# A minibinder for a loop and helix surface of chorismate mutase

The surface this binder covers is a long loop and its neighbouring helices on a chorismate mutase from Bacteroidota. All structures and binding outcomes here are computed predictions, not laboratory measurements.

Target sequence: MKLYSRTLFLFSTCLLSHAMLFAQETTPKAPDSSLNTLQINRKKIDSLDKQLMRLIGEREIAVREIGIYKAKNNIPPLQAGRFRQVLEKSIIAGEKEGLSANFVTEMMNAIHKESLRIEDEIKLKFHGK

Starting minibinder, 63 residues: MDFREYLRTLSDEELMQLLRYFMKYLSPDDNEGNRKLTAALEIYRERNPGDPEAEEIYIQASY

Predicted starting complex, target first:
């Protein structure tokens, strides 16, 4: 993030904090229909899960483009060690987010298996050899 | 004899040993070696549909 962005963010955060304090002092108790911490975070998780699905779908599109490129350029569909390289990078990235290597490994294997299922369906439609 | 003909002369045990060798030593960028890996795995999977070790190799070598 740029320093300019941090300055604007801090200013906005201060205004929001000030508004929240005024809301607590000058407004009645939140009505029964107001969202509590549980509901707020469940909605956040729902939104993040949708984004996660979208990102995985975009990844599948990229994997498909790689397969098409390999076929057009006589590159073998199987390349020893390729997924290990991807997994090693993912473990490093996941560590920065506080994710265990074991979790990242299981997640990336599941995503990768779905990529292979999709590729196999495409090959069956076109009798690819 | 071509390489696929040679592979078809190998037993399943010999094919799997060859597959393990390829997975251990081939570079991702060795196209000729990886074509051999691809052929060997195809033949092994034809003979042994659903074999767990072959499916793991397919997963680890695919992208």
């Amino acid at each position: 993030m740029k320093l300019y962005s941090r300055t604007l963010f801090l200013f906005s955060t201060c205004l929001l904090s000030h508004a929240m304090l005024f809301a607590q002092e000058t407004t009645p108790k939140a009505p029964d229909s107001s969202l509590n911490t549980l509901q707020i975070n469940r909605k956040k998780i729902d939104s993040l899960d949708k984004q996660l699905m979208r990102l995985i779908g975009e990844r599948e599109i990229a994997v498909r483009e790689i397969g098409i490129y390999k076929a057009k350029n006589n590159i073998p569909p199987l390349q020893a060690g390729r997924f290990r390289q991807v997994l090693e990078k993912s473990i490093i990235a996941g560590e920065k987010e506080g994710l265990s290597a074991n979790f990242v490994t299981e997640m990336m294997n599941a995503i990768h298996k779905e990529s292979l299922r999709i590729e196999d369906e495409i090959k069956l439609k076109f009798h690819g050899k | 004899m071509d390489f696929r003909e040679y592979l078809r002369t190998l037993s399943d045990e010999e094919l799997m040993q060859l597959l393990r060798y390829f997975m251990k030593y081939l570079s991702p960028d060795d196209n000729e070696g990886n074509r051999k890996l691809t052929a060997a795995l195809e033949i092994y999977r034809e003979r042994n549909p659903g074999d767990p070790e072959a499916e793991e190799i397919y997963i680890q070598a695919s992208y």

Each candidate is made from the working design, the best so far, and compared with it.

## The binder's helices and loops

Problem 1. The starting design has no reliable placement on the target, so its contacts are unknown. Could A61->Q + S62->T, in binder helix 4 and the tail beyond it, boost predicted binding?

Solution. No, the pair is predicted to reduce binding. Both side chains grow, but this candidate cannot be placed reliably either, so the cause is unclear.

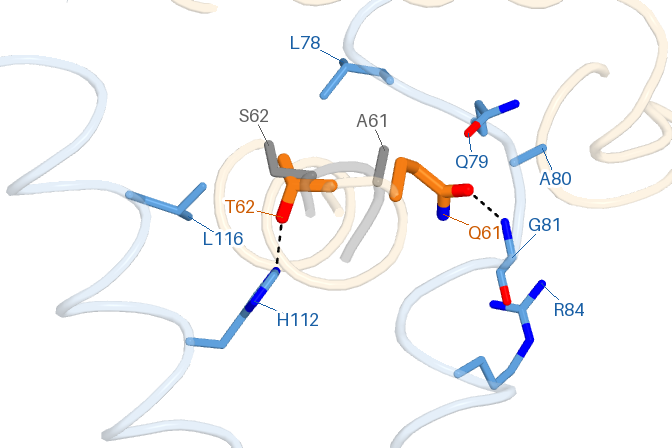
A61->Q + S62->T, with old side chains gray, new ones orange and target residues, including L78, Q79 and L116, blue. These views use one predicted model apiece and draw its polar contacts as dashes; the text counts only contacts that most of the models share.

Problem 2. Would F22->P, in binder helix 2, be expected to raise or lower binding?

Solution. Lower it, most likely. There are no dependable contacts to consult, but proline lacks a backbone amide hydrogen and may disrupt the helix.

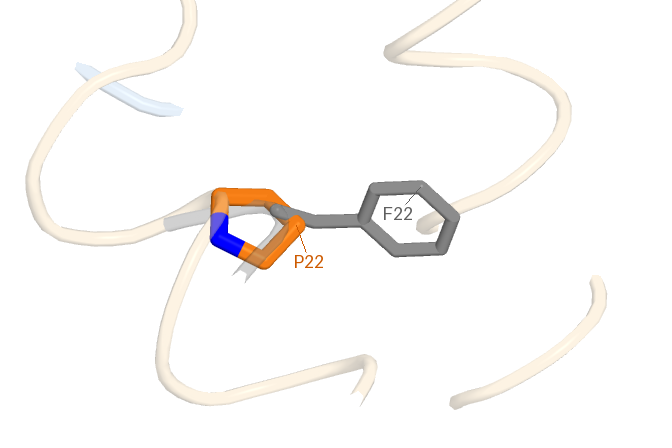
F22->P, with no target residue near enough to draw.

Problem 3. Does L37->E, in binder helix 3, compromise modelled binding?

Solution. Yes, it is predicted to. The pose remains uncertain, though a charge may be unwelcome where a hydrophobic side chain sat.

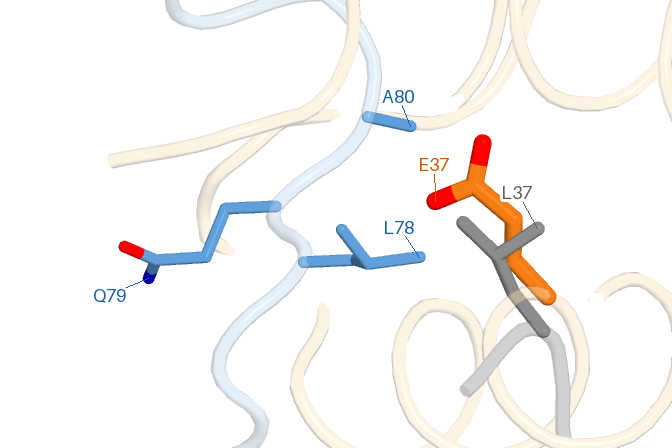
L37->E with target L78, Q79 and A80.

Problem 4. Rate S27->V + R35->V, in a binder loop and helix 3 respectively: helps, hurts, or neutral?

Solution. It hurts predicted binding. Two polar side chains become branched and hydrophobic, but with no trustworthy pose and both changed together, neither can be blamed.

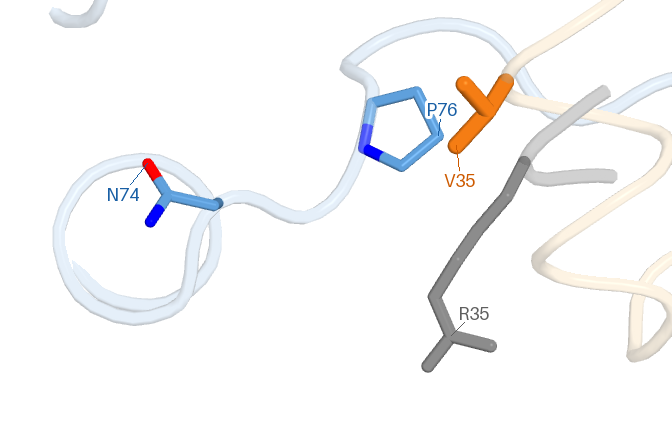
R35->V with target N74 and P76.

Problem 5. Does N34->V, in binder helix 3, improve predicted binding?

Solution. No, modelled binding is worse, and the start remains the working design. Valine gives up a hydrogen-bonding amide, which may matter, although the placement is too uncertain to show it.

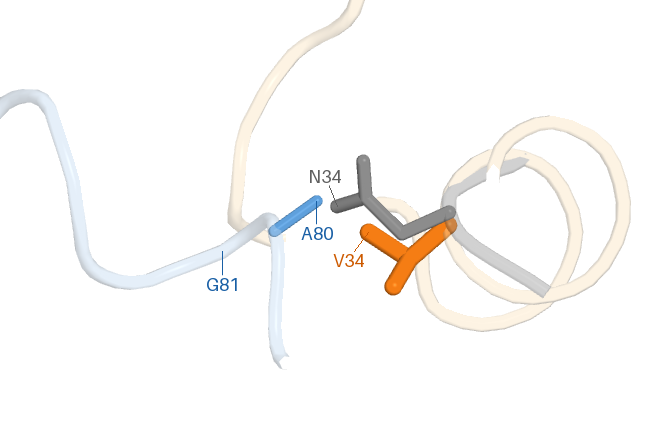
N34->V with target A80 and G81, the old binder laid onto the new pose.

## The target's loop and the helix around H112

Problem 6. Binder P28 lies in a loop and I59 in helix 4, neither with known contacts. How does P28->N + I59->F change computed binding?

Solution. It greatly boosts predicted binding and gives the new working design, which has a credible pose. Binder N28 rests against target Q79 and G81, hydrogen bonds through its backbone to Q79, and bonds to the backbone of G81 and R82. Binder F59 nestles among target F83, N109, H112, K113 and L116, its backbone bonding to H112. The ring plausibly fills a pocket while losing proline frees the loop, but the credit cannot be divided.

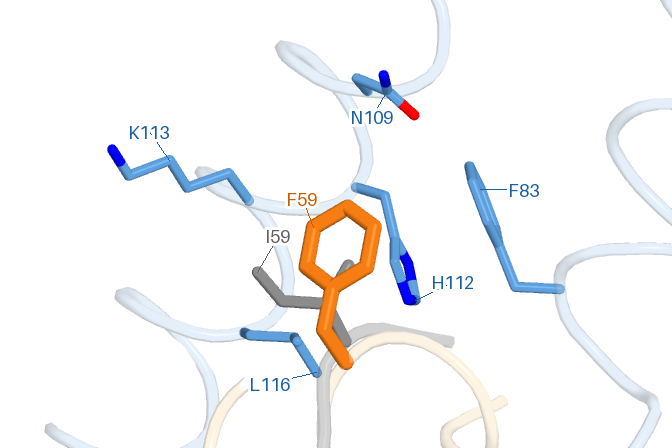
I59->F with target F83, N109, H112, K113 and L116.

Problem 7. The binder's terminal Y63 lies against target V63, I66, L116 and E119, its backbone bonding to R82. Could Y63->Q strengthen modelled binding?

Solution. No, predicted binding stays about level, and tyrosine is kept. Glutamine hydrogen bonds to target R59 and contacts V63 and H112, while binder N28 gains a bond to target Q85. These contacts may offset those lost.

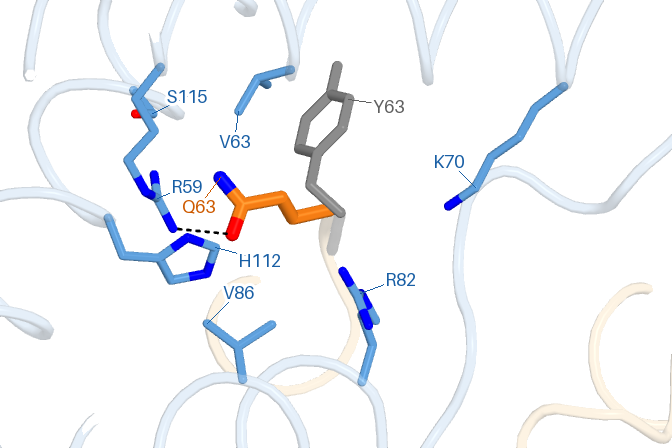
Y63->Q with target residues including R59, V63, R82 and H112.

Problem 8. Binder F59 sits among target F83, N109, H112, K113 and L116. Would F59->W be expected to raise or lower binding?

Solution. It is predicted to lower it sharply. Tryptophan keeps the same neighbours and backbone bond, so the contacts do not explain the drop. Perhaps the larger ring fits only with strain.

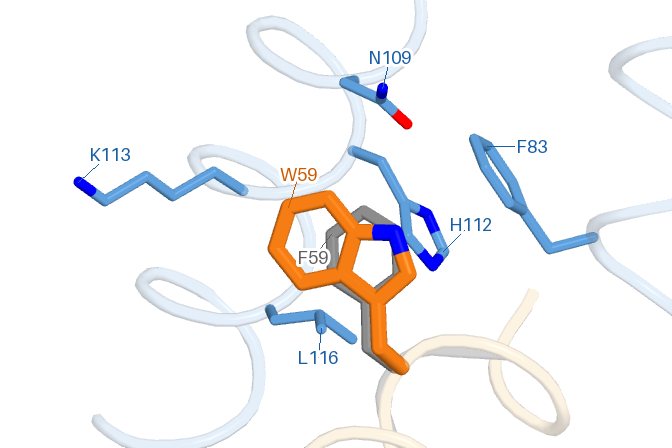
F59->W with target F83, N109, H112, K113 and L116.

Problem 9. Binder N28 bonds to target Q79, G81 and R82, and binder N31, in helix 3, leans on target P76. Does N28->L + N31->I compromise computed binding?

Solution. Yes, severely, according to the prediction. Leucine keeps the backbone bond to target Q79 and contacts G81, R82 and Q85, but loses asparagine's other bonds. Isoleucine only grazes target P76. Either replacement, or their combination, could be responsible.

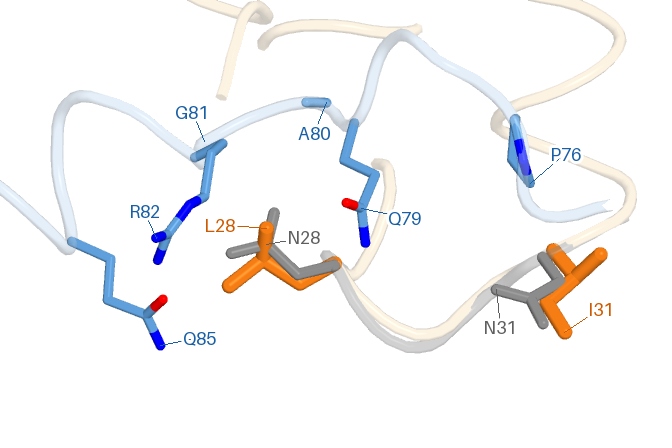
N28->L + N31->I with target P76, Q79, A80, G81, R82 and Q85.

Problem 10. Binder N34 contacts target P76 and Q79 and hydrogen bonds to the backbone of A80. Does N34->D help, hurt, or make no difference?

Solution. It hurts computed binding. Aspartate keeps the packing but loses the bond, probably because it cannot donate a hydrogen as the amide can. Binder L37 gains contact with target L78, but binder N28 loses its packing against target Q79 and G81 and its bond to G81.

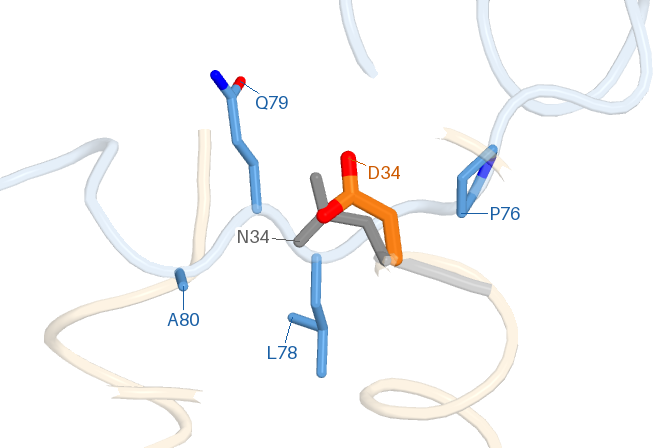
N34->D with target P76, L78, Q79 and A80.

Problem 11. Binder F59 reaches target F83 and the H112 helix, while binder Y63 covers target V63, I66, L116 and E119. Does F59->M + Y63->L improve modelled binding?

Solution. No, it makes predicted binding worse. Methionine retains target H112, K113 and L116 but loses F83 and N109. Leucine meets target V63, V86 and H112, its backbone bonding to K70 instead of R82. A less completely filled pocket is a plausible cause, though the tail replacement may contribute.

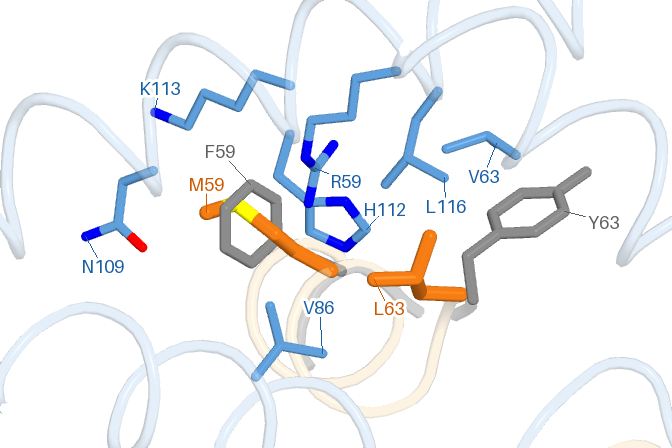
F59->M + Y63->L with target residues including V63, V86, H112 and L116.

## The ends of the target's loop and the binder's tail

Problem 12. Binder R35, in helix 3, bonds to the backbone of target N74 and touches P76. Explain briefly how R35->F changes predicted binding.

Solution. It boosts modelled binding and joins the working design. The hydrogen bond goes, but the ring lies along target N74, I75, P76 and P77. This largely nonpolar, proline-rich stretch seems to suit a broad aromatic face better than a flexible charged chain.

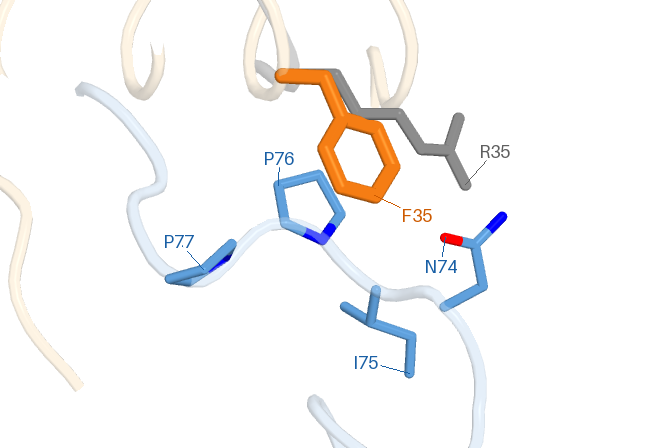
R35->F with target N74, I75, P76 and P77.

Problem 13. Binder M23, in helix 2, touches target A80. In the updated model, binder Y63 bonds to target R59 and contacts V63, I66 and H112. Could M23->E + Y63->A boost computed binding?

Solution. No, it is predicted to reduce binding a great deal. Glutamate only brushes target R84, and alanine scarcely reaches target K70, R82 and H112. Binder N28 also loses its hold on target G81 and R82. Binder L26 now meets target A80, and binder Q60 pairs backbones with target R82, but lost packing at either replaced position may outweigh these gains.

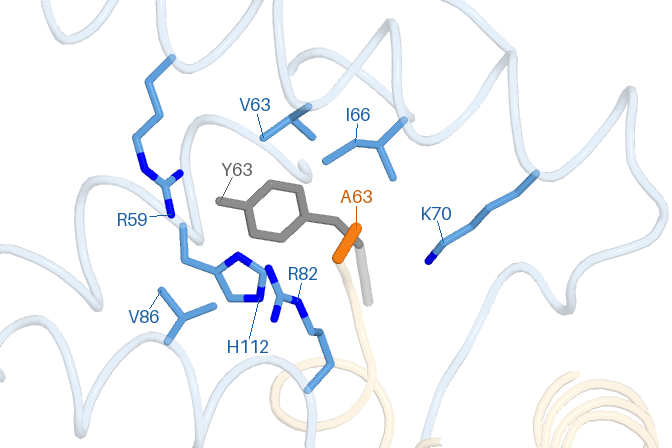
Y63->A with target residues including R59, V63, I66, K70, R82 and H112.

Problem 14. Binder N34 engages target P76, Q79 and A80, and binder Y63 engages target R59, V63, I66 and H112. Would N34->D + Y63->F be expected to raise or lower binding?

Solution. It is expected to lower it, and by a lot. Phenylalanine contacts target V63, I66, H112, S115, L116 and E119, its backbone bonding to R82. Binder Y58 gains bonds to target E119 and K123, and binder L37 reaches target L78. However, aspartate keeps only target Q79, and binder N28 and N31 also lose loop contacts. Since N34->D is unfavorable alone, a loosened grip on the loop probably contributes.

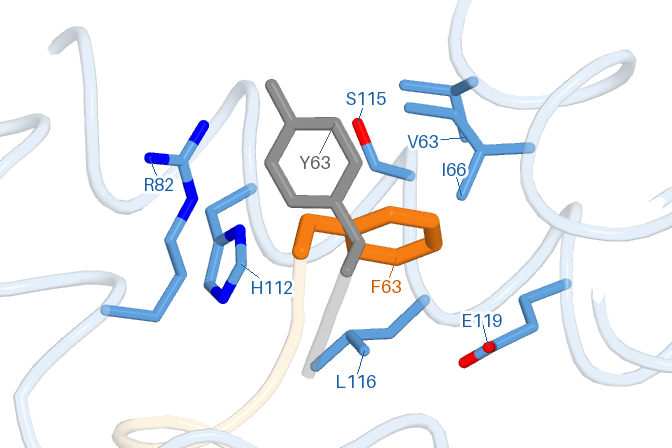
Y63->F with target residues including V63, I66, H112, L116 and E119.

Problem 15. Binder N28 touches target Q79 and G81 and hydrogen bonds to both, as well as to R82. Does N28->M compromise modelled binding?

Solution. No, it is a predicted improvement and is carried forward. Methionine gives up those bonds and lies along target G81, R82 and Q85. Its flexible chain may follow this surface well enough to outweigh them. Leucine reaches the same residues in candidate 9, so that setback may reflect its branched shape or the accompanying N31->I.

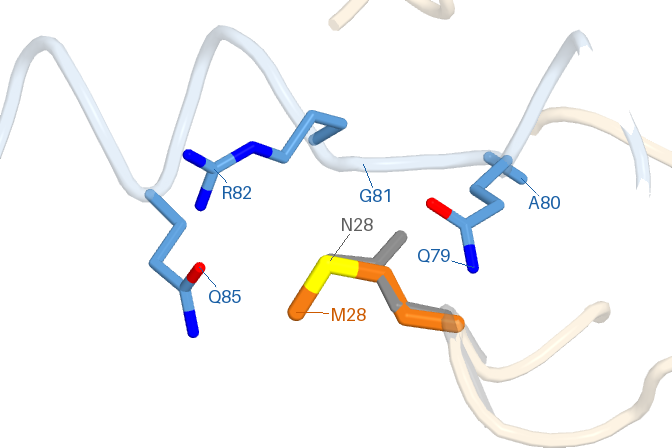
N28->M with target Q79, A80, G81, R82 and Q85.

Problem 16. Binder A61 touches target L78 and pairs backbones with Q79. Binder Y63 now contacts target V63, I66, L116 and E119, its backbone bonding to R82. Rate A61->M + Y63->R: helps, hurts, or neutral?

Solution. It hurts predicted binding badly, and the binder can no longer be placed reliably. Methionine may crowd the closely paired backbones, or arginine may suit the tail's surroundings poorly, but no contacts are available to decide.

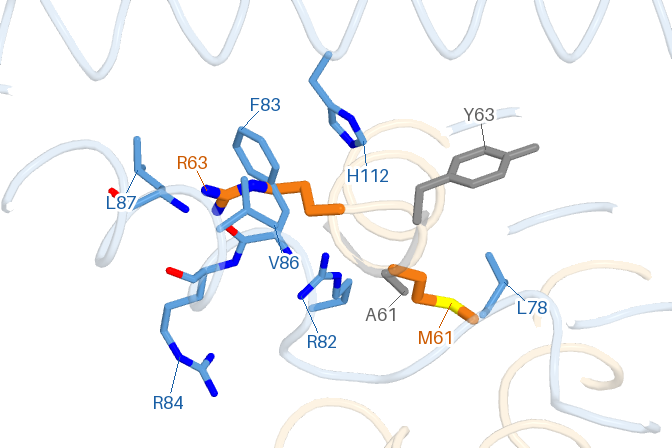
A61->M + Y63->R laid onto the earlier design's pose, with target residues including L78, R82, F83 and H112.

## The whole interface

The best design is candidate 15, which differs from the start by P28->M + R35->F + I59->F. It is predicted to bind far better, with a confidently modelled interface.

Final sequence: MDFREYLRTLSDEELMQLLRYFMKYLSMDDNEGNFKLTAALEIYRERNPGDPEAEEIYFQASY

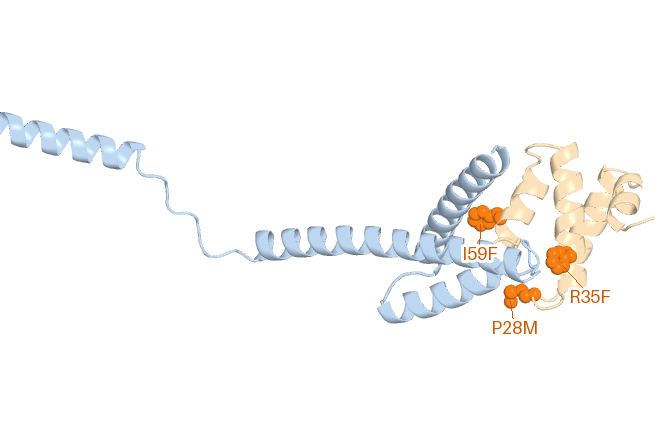
The final complex, with the target pale blue, the binder pale orange and side chains that differ from the start as orange spheres.

The predictions favor a binder that holds both the target's loop and the pocket between target F83 and the H112 helix. For the pocket they favor phenylalanine at binder position 59, clearly over tryptophan and less certainly over methionine or isoleucine.

Along the loop, they favor an aromatic face at binder position 35, flexible methionine at 28, and asparagine at 34 to bond with the backbone of target A80. In the final model, binder L37, T38, L41, Y58 and A61 gather around target L78, while binder Q60 and A61 pair backbones with target F83 and Q79. Binder position 63 accepts glutamine about as well as tyrosine.

The predictions disfavor proline at binder position 22, acidic side chains at 34 or 37, and valine at 34. They also lean toward keeping binder M23, N31 and the small A61, although that evidence comes only from paired replacements.